Client: The target is the HP domain of human dematin: VLEQKIYPYEMLVVTNKGRTKLPPGVDRMRLERHLSAEDFSRVFAMSPEEFGKLALWKRNELKKKASLF

The starting minibinder is: SEEEEAAEAADEPELAELEQGDEEDRNAVADYREMRAEFKGLIRAARARGGAAVAKLRKRYRETRAIYRDILQELRERRAENS

Consultant: All the structures and binding effects discussed here are computed predictions rather than measurements.

Client: What do the binder substitutions p.Ala53Glu and p.Arg60Met do?

Consultant: The variant is slightly favored by the calculation and becomes the incumbent, the design that carries forward. In binder helix 3, Met60 keeps the arginine's contact with target Trp57 and adds target Glu61. Position 53 has no steady contact either way, so methionine is the likelier contributor, though it is not isolated.

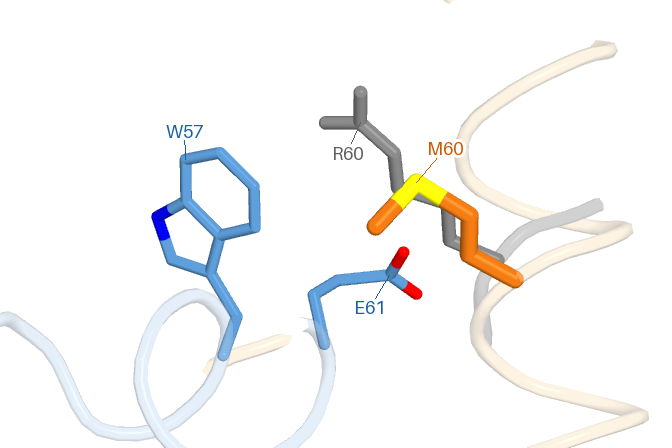
p.Arg60Met beside target Trp57 and Glu61, with the old side chain gray, the new one orange and target residues blue. Each close-up shows one of several predicted models, with close polar atoms joined by dashes; some don't hold up in repeat predictions, and the text doesn't count them.

Client: How about p.Glu34Gln, p.Phe39Met, p.Leu42Asp and p.Thr64Gln?

Consultant: The score is about level, so the incumbent stays. In binder helix 2, Gln34 still meets target Leu56, Met39 rests against target Trp57, which phenylalanine only grazes, and Asp42 hydrogen-bonds to that tryptophan. Binder Gln64 adds hydrogen bonds to target Asn60, Glu61 and the Trp57 backbone. The contacts don't explain why this brings no gain.

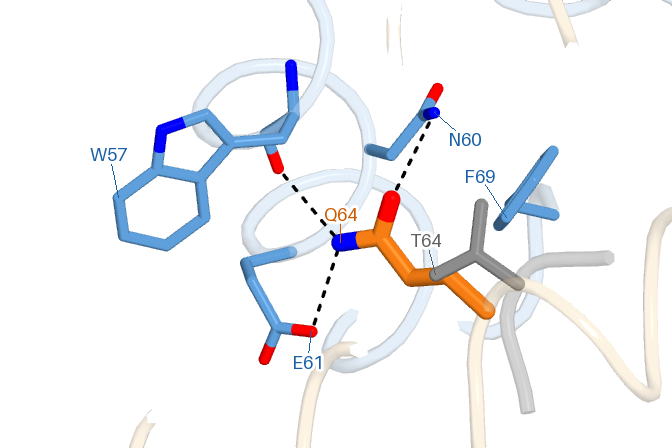
p.Thr64Gln with target Trp57, Asn60, Glu61 and Phe69.

Client: And p.Ala28Trp, p.Ile67Leu, p.Glu74Tyr and p.Arg78Phe?

Consultant: The calculation has no real preference, and none is kept. Binder Trp28 lies against target Met29, and binder Leu67 against target Lys64 and Phe69. Binder Tyr74 gives up salt bridges to target Arg19 and Arg28, while Phe78 removes a positive charge near the latter. Gains and losses may cancel.

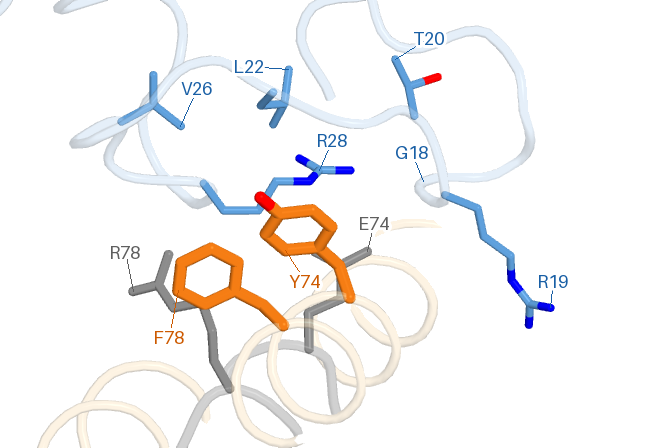
p.Glu74Tyr and p.Arg78Phe with target residues including Arg19, Leu22 and Arg28.

Client: What comes of p.Leu42Ala, p.Tyr68Phe, p.Ile71Met and p.Glu74Asp?

Consultant: This set is strongly disfavored by the calculation. No reliable arrangement emerges, so only the old contacts offer clues. Binder Tyr68 loses the hydroxyl that can bond to target Asn60, and shorter side chains at binder 42 and 74 may fail to reach target Trp57 and the target arginines.

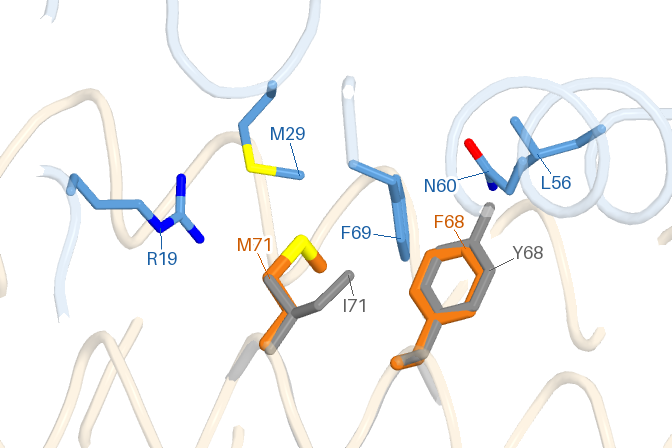
p.Tyr68Phe and p.Ile71Met near target Met29, Asn60 and Phe69, with the old binder overlaid on the new pose.

Client: What about p.Met35Ile, p.Phe39Met, p.Thr64Phe and p.Leu72Trp?

Consultant: That variant is inferior by the score. Binder Phe64 spreads across target Trp57, Asn60, Glu61 and Phe69, and binder Ile35 meets target Leu56 and Trp57. However, binder Glu63 loses its salt bridge to target Lys64, and binder Trp72 finds no steady partner. The added bulk may displace useful neighbors.

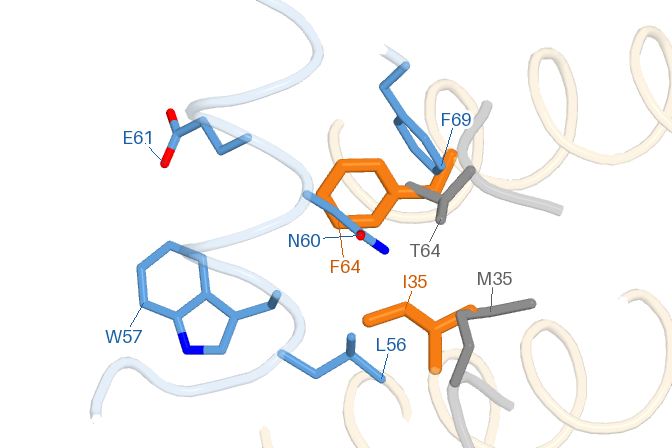
p.Thr64Phe and p.Met35Ile with target Leu56, Trp57, Asn60, Glu61 and Phe69.

Client: And p.Thr64Leu with p.Glu74Tyr?

Consultant: The pair is far inferior by the score, and its placement is uncertain. In the incumbent, Thr64 touches target Phe69 and Glu74 pairs with target Arg19 and Arg28. Losing that charge may hurt, but Tyr74 also appears in an earlier level variant, so it is not a sufficient explanation.

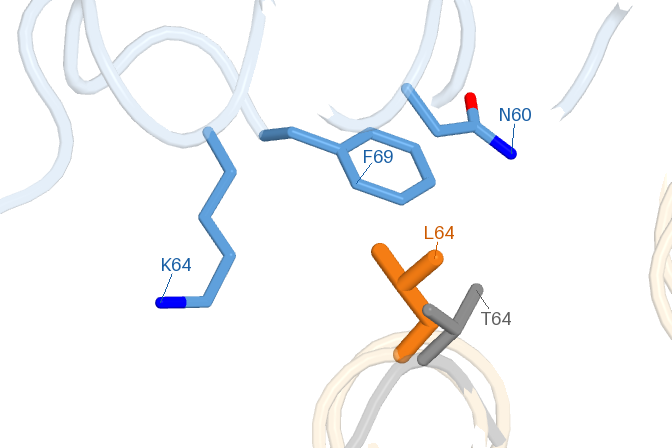
p.Thr64Leu with target Asn60, Lys64 and Phe69.

Client: How do p.Leu42Asp and p.Glu63Thr fare?

Consultant: The calculation strongly disfavors them. Binder position 42 loses its hold on target Trp57, and binder Thr63 replaces the salt bridge to target Lys64 with no lasting contact. Binder Glu38 also loses its hydrogen bond to the target Leu56 backbone, suggesting that helix 2 loosens.

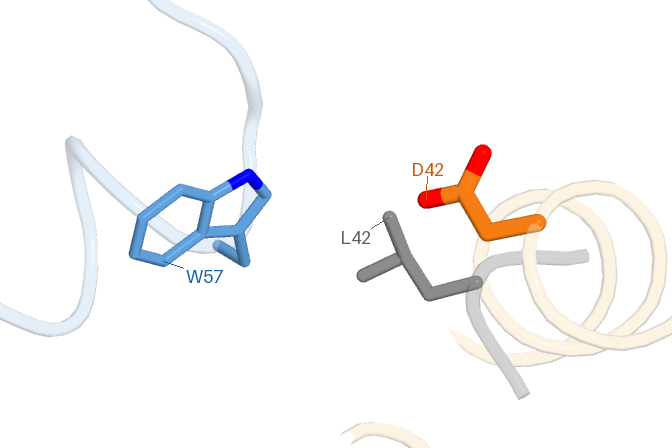
p.Leu42Asp with target Trp57.

Client: What of p.Glu34Gln, p.Phe39Met, p.Glu63Thr and p.Thr64Gln?

Consultant: Slightly superior by the score, this becomes the incumbent. Binder Gln64 keeps threonine's contact with target Phe69, and its longer amide side chain hydrogen-bonds to target Asn60, Glu61 and the Trp57 backbone. Binder Met39 settles against target Trp57, binder Gln34 stays on target Leu56, and binder Thr63 touches target Lys64 without a salt bridge. The new hydrogen bonds plausibly help, but credit belongs to the set.

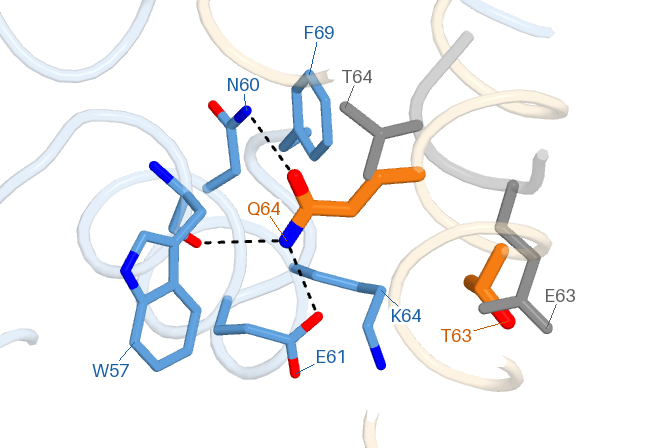
p.Thr64Gln and p.Glu63Thr with target Trp57, Asn60, Glu61, Lys64 and Phe69.

Client: And p.Met60Asn with p.Ile71Gln?

Consultant: They are heavily disfavored by the calculation. Binder Asn60 loses target Trp57 and only brushes target Glu61. Binder Gln71 keeps target Met29 but lacks isoleucine's contacts with target Arg19 and Arg28. Both positions appear to need nonpolar surface that these amides supply poorly.

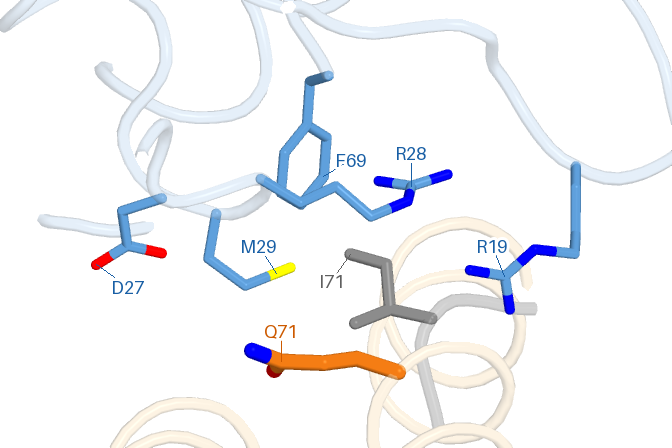
p.Ile71Gln with target residues including Arg19, Arg28 and Met29.

Client: What happens with p.Gln34Phe and p.Arg78Tyr?

Consultant: The result is far inferior by the score. Binder Phe34 still touches target Leu56, and binder Tyr78 has no steady partner. Elsewhere, binder Asp70 gains a salt bridge to target Arg19, but binder Glu24 loses target Arg28, and binder Ala28 and Asp31 leave target Met29. A shift of helix 2 may be the cost.

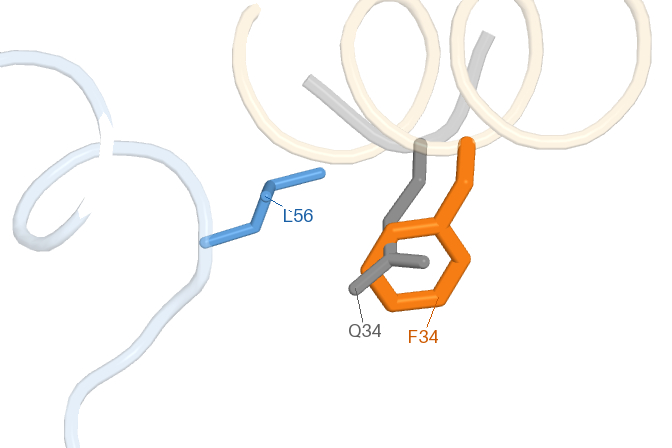
p.Gln34Phe with target Leu56.

Client: How about p.Glu38Phe and p.Ile71Asp?

Consultant: The calculation strongly disfavors the pair and yields no trustworthy complex. Binder Glu38 hydrogen-bonds to the backbone of target Leu56 and Trp57, which a phenylalanine side chain cannot do. Aspartate puts a charge where binder Ile71 covers target Met29. Either could be damaging.

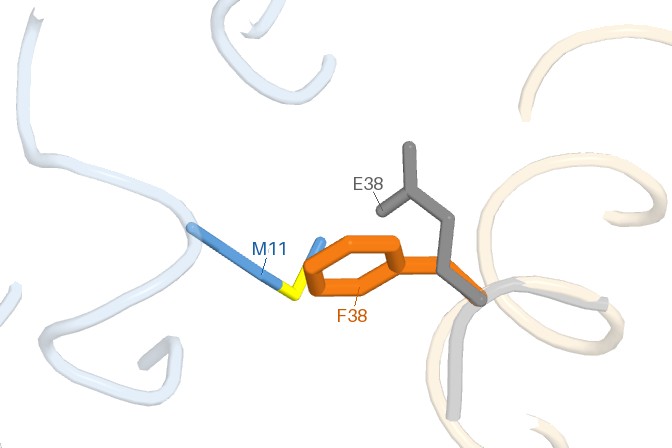
p.Glu38Phe with target Met11, the old binder overlaid on the new pose.

Client: What does p.Leu42Asp do alone?

Consultant: On this incumbent it is far inferior by the score. Leucine's contact with target Trp57 disappears, and aspartate forms nothing steady in its place. Binder Glu38 again loses its bond to the target Leu56 backbone, so the disturbance seems to spread along the helix.

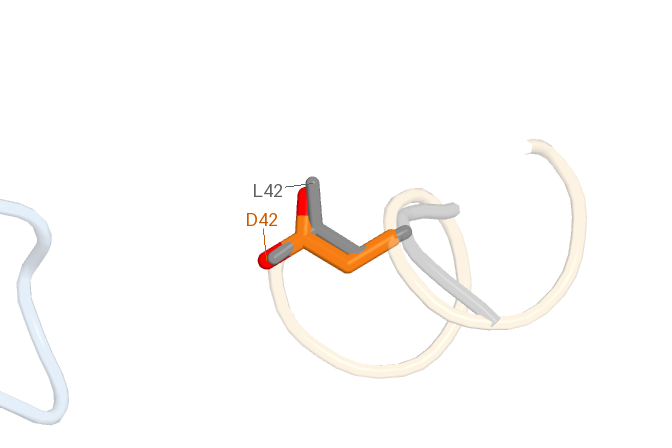
p.Leu42Asp, with the old binder overlaid on the new pose and no target residue near enough to draw.

Client: And p.Ala28Leu, p.Asp31Leu, p.Glu38Leu and p.Met60Asn?

Consultant: This variant is sharply disfavored by the calculation, with no dependable placement. Leucines can reproduce neither binder Asp31's salt bridge to target Arg30 nor binder Glu38's bonds to the target backbone. Those polar contacts probably matter, although binder Asn60 could also contribute.

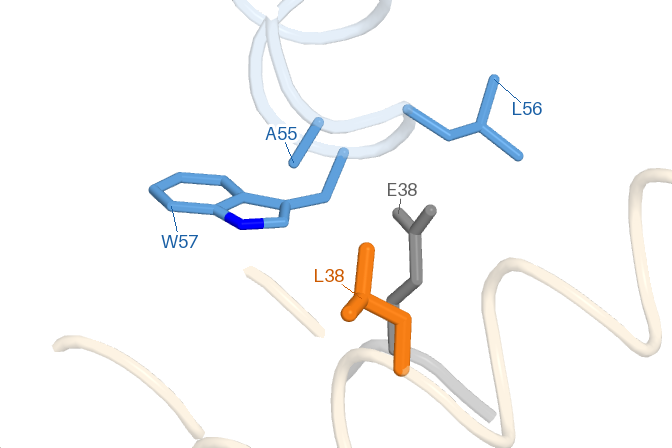
p.Glu38Leu with target Ala55, Leu56 and Trp57.

Client: What about p.Met39Glu, p.Met60Tyr, p.Gln64Ile and p.Tyr68Asn?

Consultant: By the score it is far inferior, and its geometry is unresolved. It replaces both methionines that rest on target Trp57, along with binder Gln64 and Tyr68, which hydrogen-bond to target Asn60. No single substitution can be blamed.

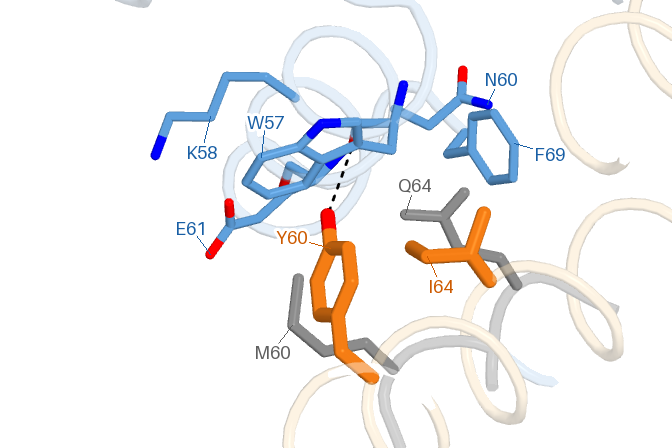
p.Gln64Ile and p.Met60Tyr with target residues including Trp57, Asn60 and Glu61.

Client: How do p.Met60Arg, p.Thr63Glu, p.Gln64Thr and p.Ile67Lys compare?

Consultant: They are strongly disfavored by the calculation. Binder Arg60 and Glu63 form salt bridges to target Glu61 and Lys64, respectively, but binder Gln64's hydrogen bonds vanish. Binder Arg60 also sits near target Lys64, and binder Lys67 near target Arg28. Repulsion and lost hydrogen bonds may outweigh the new pairings.

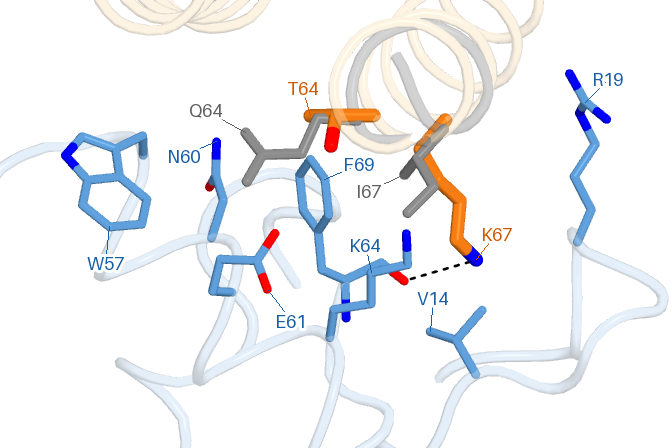
p.Gln64Thr and p.Ile67Lys with target residues including Asn60, Glu61, Lys64 and Phe69.

Client: What does p.Arg78Glu do?

Consultant: It is favored by the calculation and joins the incumbent. Binder Arg78 holds a positive charge close to target Arg28, whereas glutamate forms a salt bridge with it. This lone substitution earns the credit, most likely by turning repulsion into attraction.

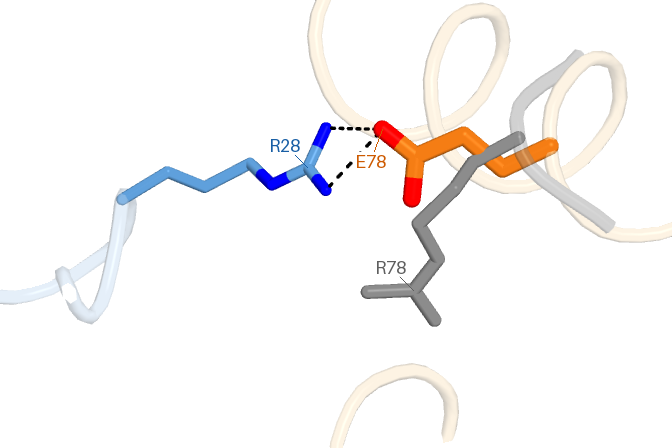
p.Arg78Glu with target Arg28.

Client: And p.Ala28Val, p.Asp31Tyr, p.Glu38Trp and p.Ile71Glu?

Consultant: The variant is far inferior by the score and cannot be placed with confidence. Aromatic rings replace the binder acids that engage target Arg30 and the backbone of target Leu56 and Trp57, while nonpolar binder Ile71 becomes charged. Any of these might undo the fit.

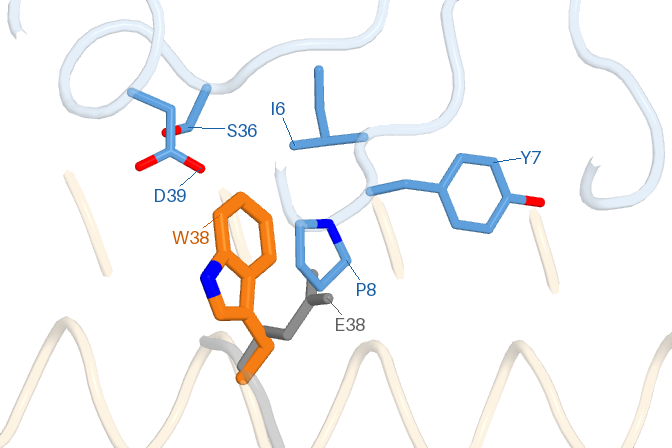
p.Glu38Trp near target Ile6, Tyr7 and Pro8, with the old binder overlaid on the new pose.

Client: How does p.Leu42Asp fare with binder Glu78 present?

Consultant: It is about level by the score, so leucine stays. Here Asp42 touches and hydrogen-bonds to target Trp57, which also gains contacts from binder Met35, Leu57 and Gln64. Aspartate seems tolerated when it engages the tryptophan and costly when it doesn't. The contacts don't reveal why the background matters.

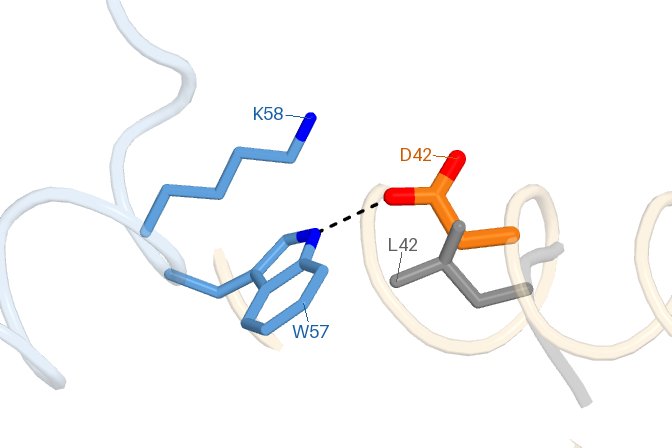
p.Leu42Asp with target Trp57 and Lys58.

Client: And p.Glu23Gln together with p.Leu42Asp?

Consultant: The calculation rates it about even, leaving the incumbent in place. Binder position 23 has no steady target contact before or after. Asp42 again hydrogen-bonds to target Trp57 as nearby binder residues close in, perhaps compensating for the missing leucine.

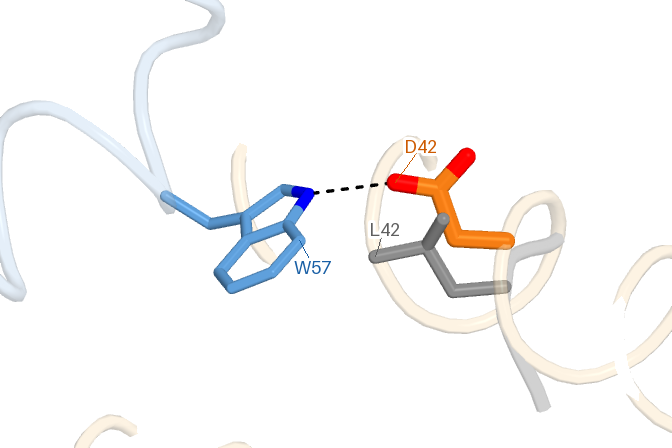
p.Leu42Asp beside target Trp57.

Client: Which design is best overall?

Consultant: The incumbent carrying p.Glu34Gln, p.Phe39Met, p.Ala53Glu, p.Arg60Met, p.Glu63Thr, p.Thr64Gln and p.Arg78Glu. It is far superior to the start by the score, and its interface is predicted with confidence.

Its sequence is: SEEEEAAEAADEPELAELEQGDEEDRNAVADYRQMRAEMKGLIRAARARGGAEVAKLRKMYRTQRAIYRDILQELREERAENS

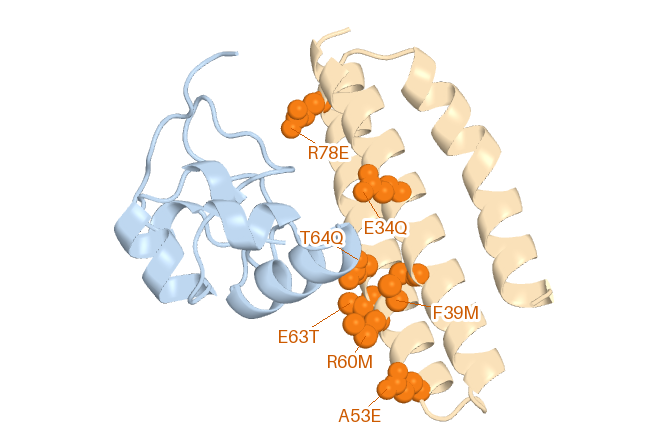
The whole final complex, with the target pale blue, the binder pale orange and side chains that differ from the start as orange spheres.

Client: So what does this target want from a binder?

Consultant: The predictions favor acids facing the target's arginines: binder Glu24, Glu74 and Glu78 at target Arg28, Glu74 also at target Arg19, and binder Asp31 at target Arg30. Only Glu78's benefit is isolated.

They also favor nonpolar cover, with binder Met39, Leu42 and Met60 around target Trp57, and binder Ile67, Tyr68 and Ile71 across the patch containing target Met29 and Phe69. Hydrogen bonds complete the modelled interface: binder Glu38 reaches the backbone of target Leu56 and Trp57, binder Gln64 reaches target Asn60, Glu61 and the Trp57 backbone, and binder Tyr68 reaches target Asn60.

On evidence from combined substitutions, the predictions argue against hydrophobic replacements for binder Asp31 or Glu38, polar ones for Ile71, and asparagine at binder 60. Positive charge near target Arg28 also looks unhelpful, and aspartate at binder 42 is neutral at best. Extra bulk or extra contacts do not by themselves ensure better predicted binding.